Nanobody design against a Periweissella KH domain-containing protein

Target, a KH domain-containing protein from Periweissella, possibly a single domain of it: MNEEALKNLVCTIIKPLITKPNVMTVTLTESAANISCIVSVDSSDLGKLIGYGGTTIHAIRELIFSAHLSAGKKVYIEIEALKK

Starting nanobody, numbered sequentially like the target: DVQLVESGGGVVQPGGSLRLSCVASGYPVSKFDTGWYRQAPGKEREKVAHIKFSGIISYADSAKGRFTISRDESKNTVYLQMNSLRPEDTAAYYCRARDPRLQVSYWGQGTLVTVSS

Modelled complex:
Amino acid sequence: MNEEALKNLVCTIIKPLITKPNVMTVTLTESAANISCIVSVDSSDLGKLIGYGGTTIHAIRELIFSAHLSAGKKVYIEIEALKK
Amino acid sequence: DVQLVESGGGVVQPGGSLRLSCVASGYPVSKFDTGWYRQAPGKEREKVAHIKFSGIISYADSAKGRFTISRDESKNTVYLQMNSLRPEDTAAYYCRARDPRLQVSYWGQGTLVTVSS
């Protein structure tokens, strides 16, 4: 799975969970050991992505990790809230 | 909800000083990694200074020796003291707070700093 496919997977998982999908962005940066994925959402949607006790964001990370997107590289997912 | 409000920006002459403030609500600053970033017109946003929840501080090369980041937990505020300002420091300055346990980041709206004669 290439970087564009990873970006599409992240969007597919997250967009159904939020109310303002049109402002969502995904930025990927690849290094030798890691793929860094920064997901930017509206601040009103952040609680939906975190979930009770962090359960939702944990599940999202596990799904993406299970997709085995690159051999030997860890996918690191950061969520950021757009400022008001 | 975590919210960040920046203030202290303005217009100053070269060599002047400004103190930026980032007031946080909804979470104590002692538990976040907090940093100052800036974006000049037509340029990418860049880190200026950072203070981890542990107290470890780092600066971009452009800021070393001129800028000081600090944290006041009683006011839930992170500061950026900017001295010896230069025209190239002109930018919108943004506060970023990152929850290291959840790996979630929050941004403020920005405060404009203009250094010109």

Every structure here was modeled, and every binding outcome is a prediction from those models rather than a measurement.

The first candidate altered the binder by S105E. S105, in CDR3, rested against target E80 and formed backbone hydrogen bonds with target I79 and A81. The predicted grip loosened greatly. No reliable pose emerged, plausibly because the new carboxylate was repelled by target E78 and E80.

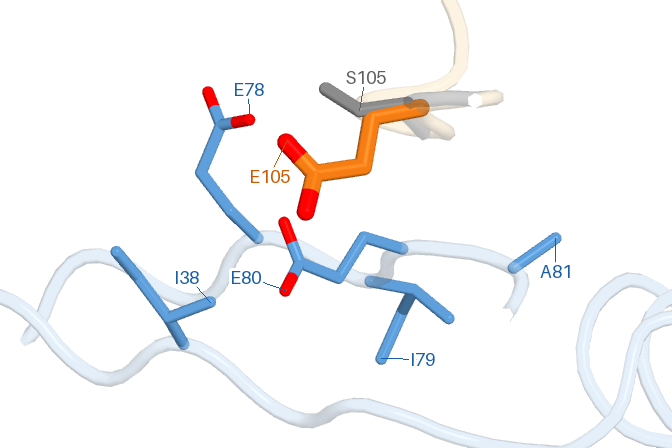
S105E laid onto the earlier pose, with the old side chain gray, the new one orange, and target I38, E78, I79, E80 and A81 blue. The close-ups each come from a single predicted structure, whose polar contacts are dashed; the discussion ignores those that don't recur across predictions.

Q103N shortened a CDR3 residue that lay against target R61 and Y76 and paired backbones with target I79. With it present, the predicted hold stayed about the same. N103 kept that pairing, touched target E78 and hydrogen-bonded to target R61 and I77. At target E78, binder S105 gained a hydrogen bond while binder R98 lost its salt bridge, so the changes may have canceled. The starting sequence remained the working design.

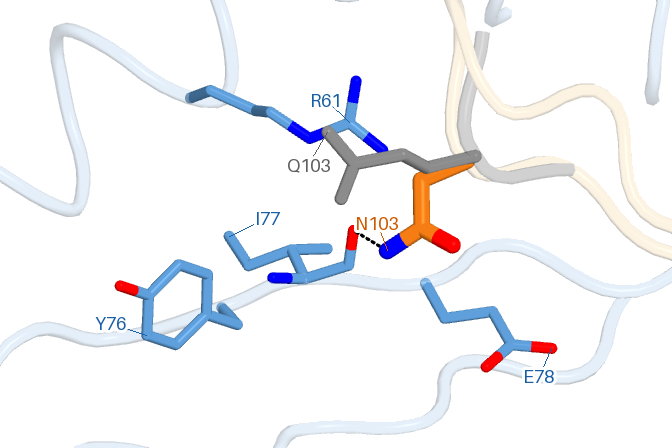
Q103N beside target R61, Y76, I77 and E78.

S105F replaced the serine beside target E80 with an aromatic ring. The computed outcome was positive, and this became the working design. F105 kept the backbone bonds and spread across target I38, E78 and E80. Covering the isoleucine and the glutamates' carbon stems probably outweighed the loss of binder R96's salt bridge to target E78.

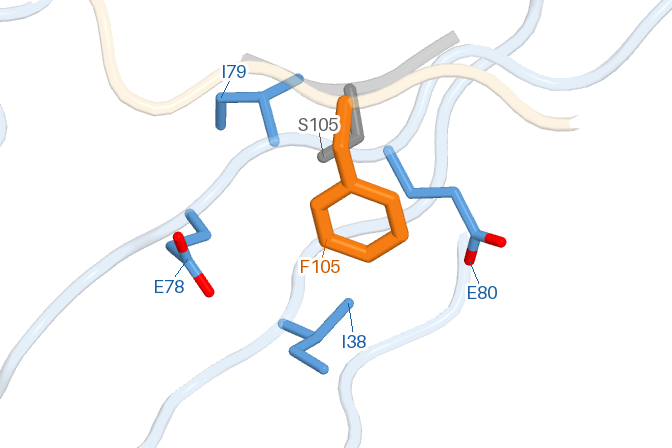
S105F with target I38, E78, I79 and E80.

R98S/F105L changed both that ring and a CDR3 arginine salt-bridged to target E78. The modeled grip weakened, and the pair was dropped. S98 made no lasting contact, while L105 touched target E78 and E80 but missed I38. Either loss could have been responsible.

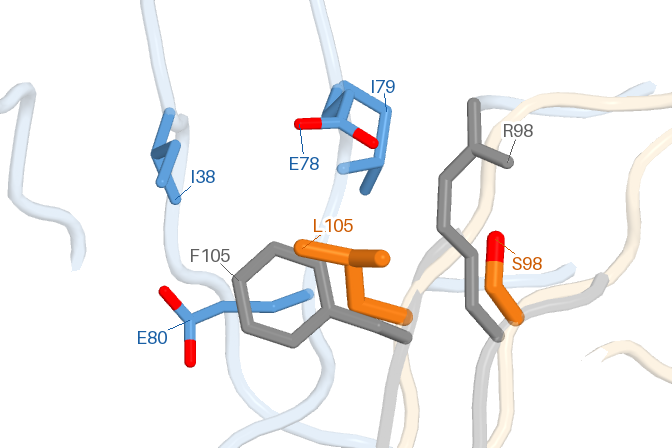
R98S/F105L near target I38, E78, I79 and E80.

L102Y enlarged a CDR3 residue that leaned on target I50 and hydrogen-bonded through its backbone to target R61. The predicted hold tightened greatly, and the mutation was carried forward. Y102 kept those contacts and reached target G54, while binder Q103 gained a hydrogen bond to R61. Glycine leaves room for a flat ring, which may have helped in this design.

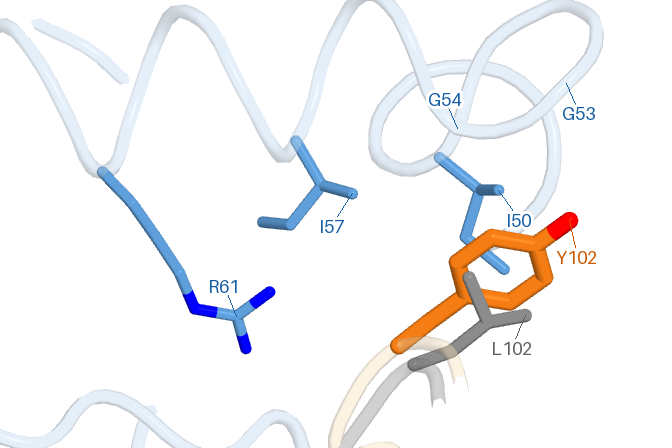
L102Y among target I50, G53, G54, I57 and R61.

Q103E put a charge on the residue that now touched target R61 and E78 and paired with the target's I79 backbone. Computed binding fell far below the working design's. E103 retained only a backbone bond to R61, binder R98 lost its salt bridge, and binder F105 slipped off target I38 and I79. The loop seemed to have shifted in this sequence context, and the glutamine stayed.

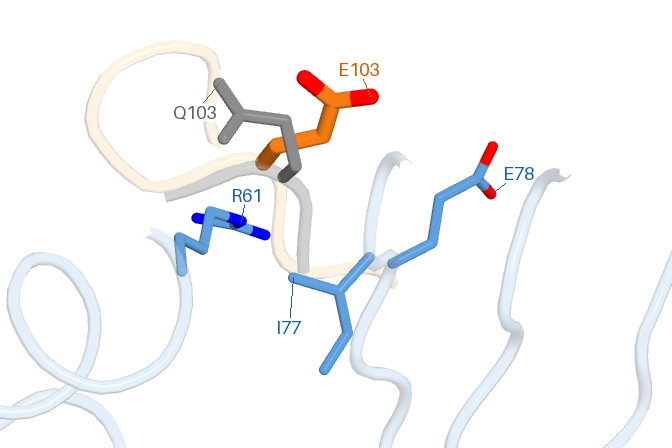
Q103E with target R61, I77 and E78.

Q103L/Y106W altered that glutamine together with a CDR3 tyrosine lying against target L46 and A81. The predicted grip tightened, making this the working design. L103 rested on target R61 and kept the backbone pairing, while W106 touched the same residues as the tyrosine had. More nonpolar surface may have been buried, but neither mutation could be credited alone.

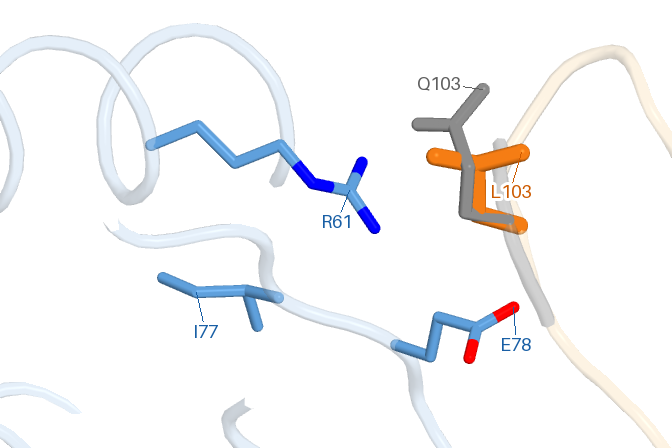
The Q103L mutation beside target R61, I77 and E78.

L103G/F105A trimmed the leucine against target R61 and the ring that by now covered target I38, E78, I79 and E80. With both present, the modeled hold was far weaker. G103 lost the pairing with I79, and A105 kept only backbone bonds. Binder R96 and W106 lost contact with target E78 and A81, respectively, and binder framework R45 approached the like-charged target K83. Reduced packing and a more flexible loop were plausible causes, and the pair was discarded.

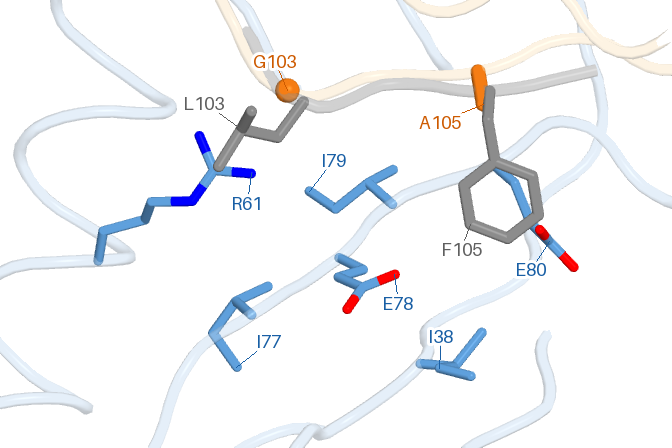
L103G/F105A with target I38, R61, I77, E78, I79 and E80.

F105V exchanged the ring over target I38 and E78 to E80 for a small branched side chain. The computed outcome was strongly negative, so the phenylalanine stayed. V105 made only backbone bonds, and binder V104 lost contact with target I79. Valine suits strands but was apparently too short here, and a hydrogen bond from binder framework W107 to target E80 did not compensate.

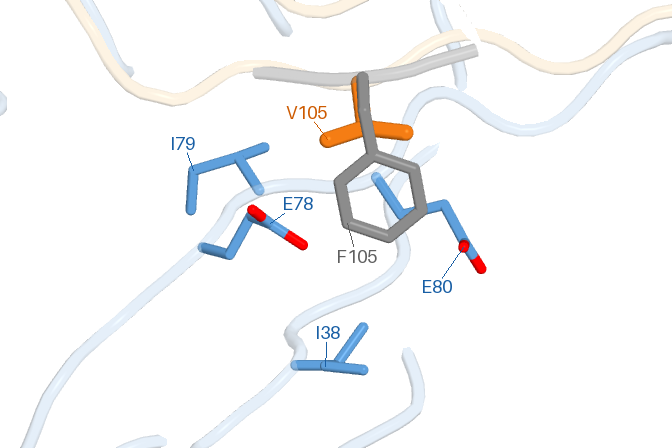
F105V facing target I38, E78, I79 and E80.

L103P/F105L again altered the residues covering target R61 and I38. The predicted grip loosened sharply, and neither was kept. Both preserved their backbone bonds, but P103 touched target E78 instead of R61, L105 packed only against target E80, and binder R96 lost its salt bridge. Lost coverage was a likely cause, though proline's rigidity may have contributed.

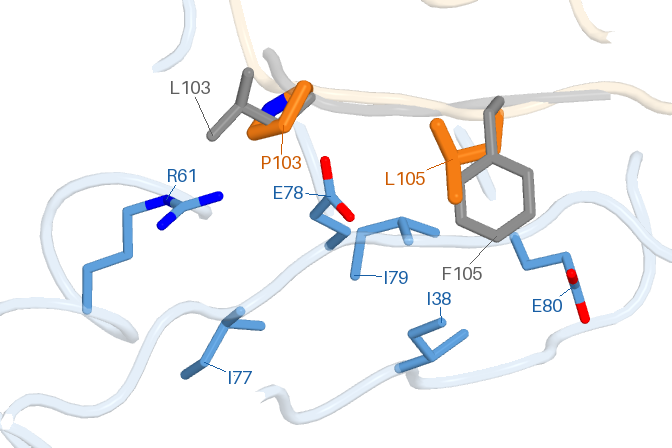
F105L/L103P near target I38, R61, I77, E78, I79 and E80.

F32L changed a CDR1 residue with no persistent target contact. The predicted hold was essentially unchanged, as might be expected away from the interface. L32 also stayed clear of the target, and a new hydrogen bond from binder D1 to target S43 brought no evident benefit. The mutation was not adopted.

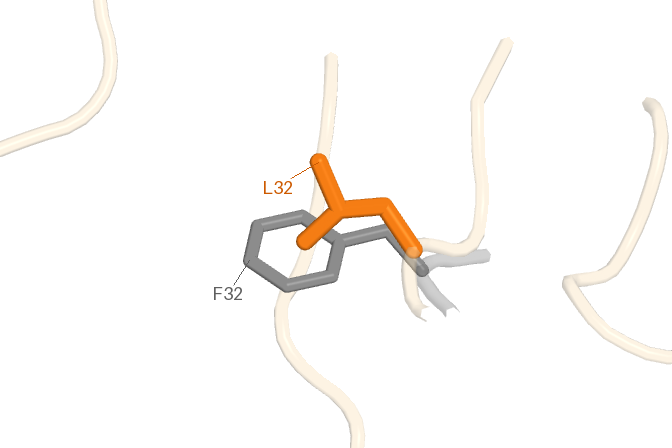
F32L, with no target residue close enough to draw.

F105A, this time alone, removed the ring spanning target I38 and E78 to E80. Against the working design, computed binding was far worse. A105 kept only backbone bonds, binder L103 traded its packing against target R61 for a backbone bond, and binder R45 again neared target K83. Losing the ring was thus sufficient for a large predicted drop without L103G, and the ring was retained.

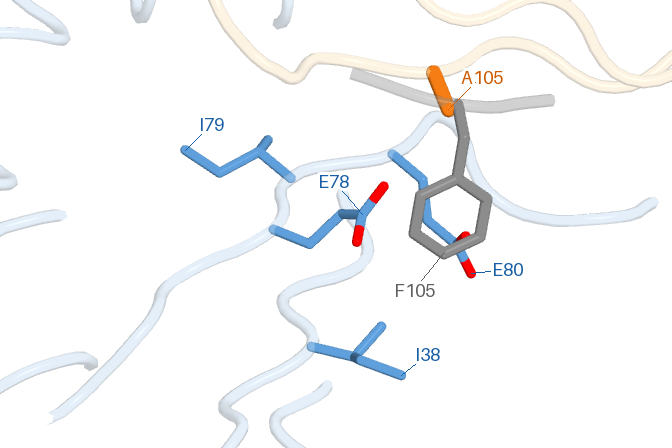
F105A with target I38, E78, I79 and E80.

L103E introduced an acid where leucine had rested against target R61. The modeled grip held about steady, and the leucine stayed. E103 formed a salt bridge with R61 and kept the backbone pairing with target I79. Glutamate had fared much worse here earlier, but the comparison was then with glutamine, and the binder had Y106 rather than W106. Its effect seemed to depend on context.

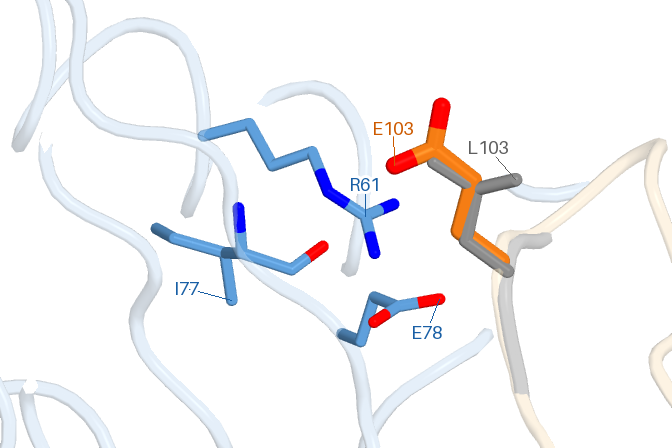
L103E beside target R61, I77 and E78.

V104S/F105N made two neighboring CDR3 residues polar: the valine nestled against target L46, I50 and I79, and the ring over target I38. The predicted hold weakened drastically, and the candidate was rejected. It had no dependable pose, probably because small polar groups covered these hydrophobic surfaces poorly. The valine's share could not be separated.

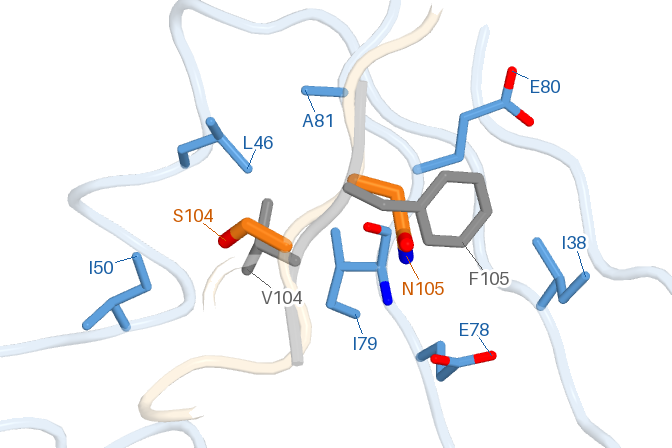
V104S/F105N laid onto the earlier pose, with target I38, L46, I50, E78, I79, E80 and A81.

Y102F removed the hydroxyl from the ring against target I50 and G54. The computed outcome was flat, and the tyrosine stayed. F102 kept those contacts and the backbone bond to target R61, and also touched target G53. The hydroxyl appeared dispensable.

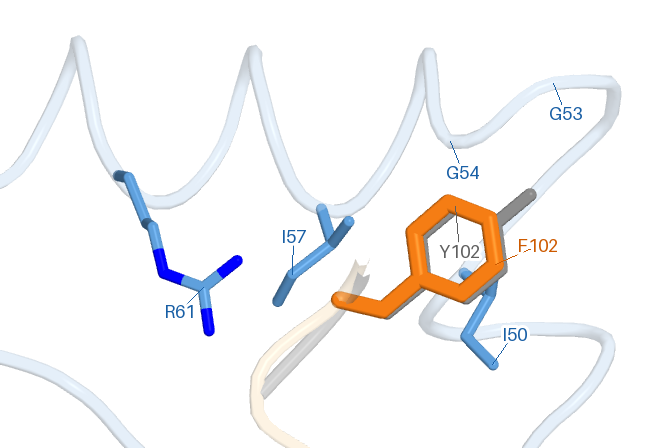
Y102F among target I50, G53, G54, I57 and R61.

Y102L restored the original leucine in place of that ring over target I50 and G54. The predicted grip stayed about the same, leaving the working design unchanged. L102 touched I50 but not G54 and kept its backbone bond, while binder V104 lost contact with I50. The contacts did not explain why reversing a large gain cost so little. L103 and W106, added since, may have made the ring less important.

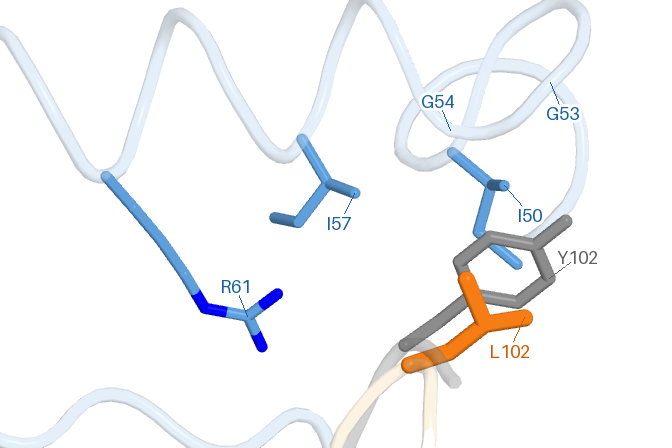
Y102L with target I50, G53, G54, I57 and R61.

R98K/F105D changed the arginine bridged to target E78 and the ring over target I38 and E78 to E80. With this pair, the expected hold was far looser, and it was set aside. The model could not place the binder reliably. Lysine preserved the charge, so the likelier cause was an aspartate replacing the ring beside the target's glutamates.

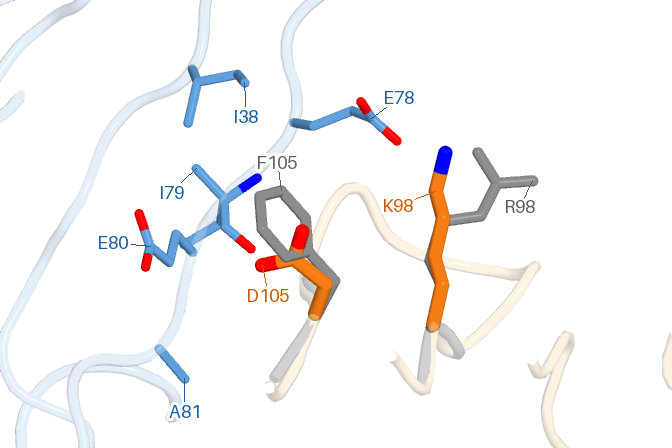
R98K/F105D laid onto the earlier pose, with target I38, E78, I79, E80 and A81.

Y102M/F105K replaced the ring against target I50 and G54 and the ring over target I38. The computed result was strongly negative, and both rings stayed. No trustworthy pose was found, although lysine might have complemented target E78 and E80. Since position 102 had tolerated leucine, losing F105 was the more probable cause.

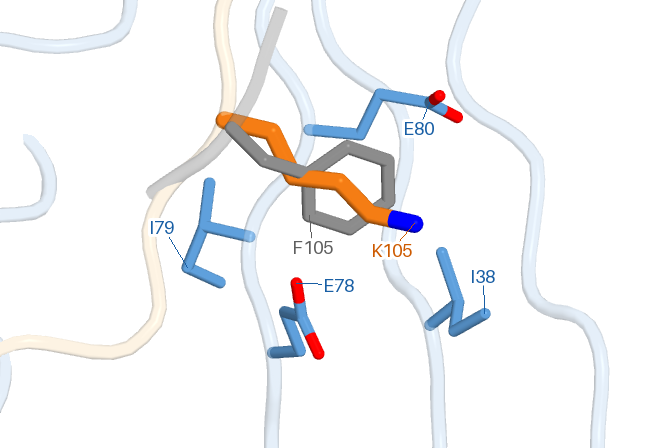
The F105K mutation near target I38, E78, I79 and E80.

F105I substituted a branched aliphatic side chain for the ring covering target I38 and E78 to E80. The predicted grip loosened, though less than with valine or alanine, and the mutation was not kept. I105 retained the backbone bonds but packed only against E78. Binder L103 also touched E78 and binder W107 bonded to E80, which apparently did not replace the ring's reach.

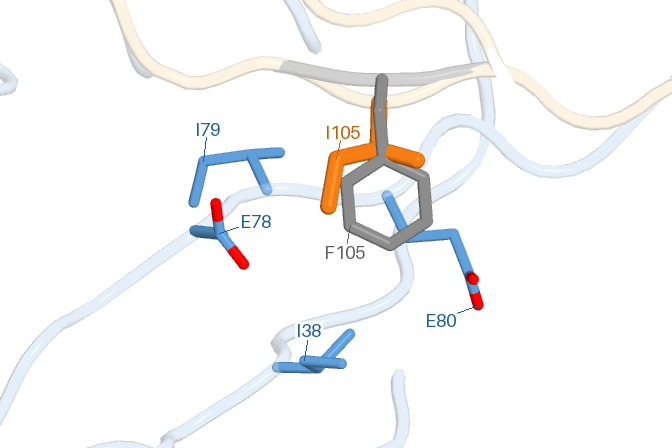
F105I facing target I38, E78, I79 and E80.

The best design overall was L102Y/Q103L/S105F/Y106W, with a confidently modeled interface and far better predicted binding than the start.

Final nanobody: DVQLVESGGGVVQPGGSLRLSCVASGYPVSKFDTGWYRQAPGKEREKVAHIKFSGIISYADSAKGRFTISRDESKNTVYLQMNSLRPEDTAAYYCRARDPRYLVFWWGQGTLVTVSS

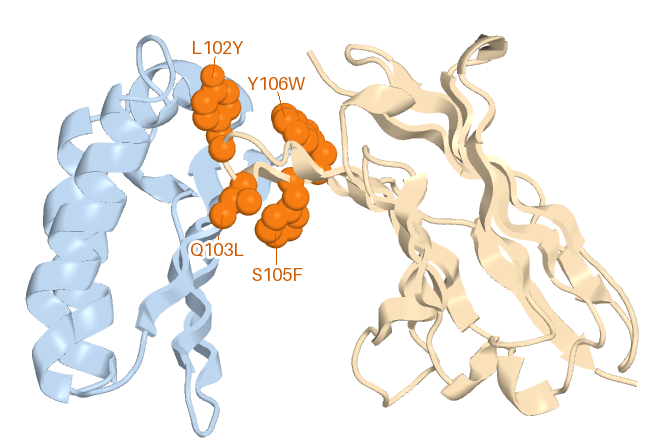
The final complex, with the target pale blue, the binder pale orange and the side chains that differ from the start shown as orange spheres.

The predictions favored a CDR3 that ran along the target's strand, with the backbones of binder 103 and 105 bonded to target I79 and A81. The clearest side-chain preference was phenylalanine at binder 105, broad enough to cover target I38 and E78 to E80. Hydrophobic residues at binder 104 and 106 covered target L46, I50, I79 and A81, and binder R96 and R98 paired with target E78, although none of these was mutated alone.

Binder 102 suited a sizable hydrophobic residue against target I50, with tyrosine, phenylalanine and leucine comparable in the final background. Binder 103 accepted leucine or glutamate beside target R61 in that background, but glutamate was risky in an earlier one. The predictions argued most strongly against small or charged residues at 105, and even isoleucine fell short there. Glycine or proline at 103 and serine at 98 or 104 also appeared only in candidates predicted to bind worse, though always alongside the loss of F105.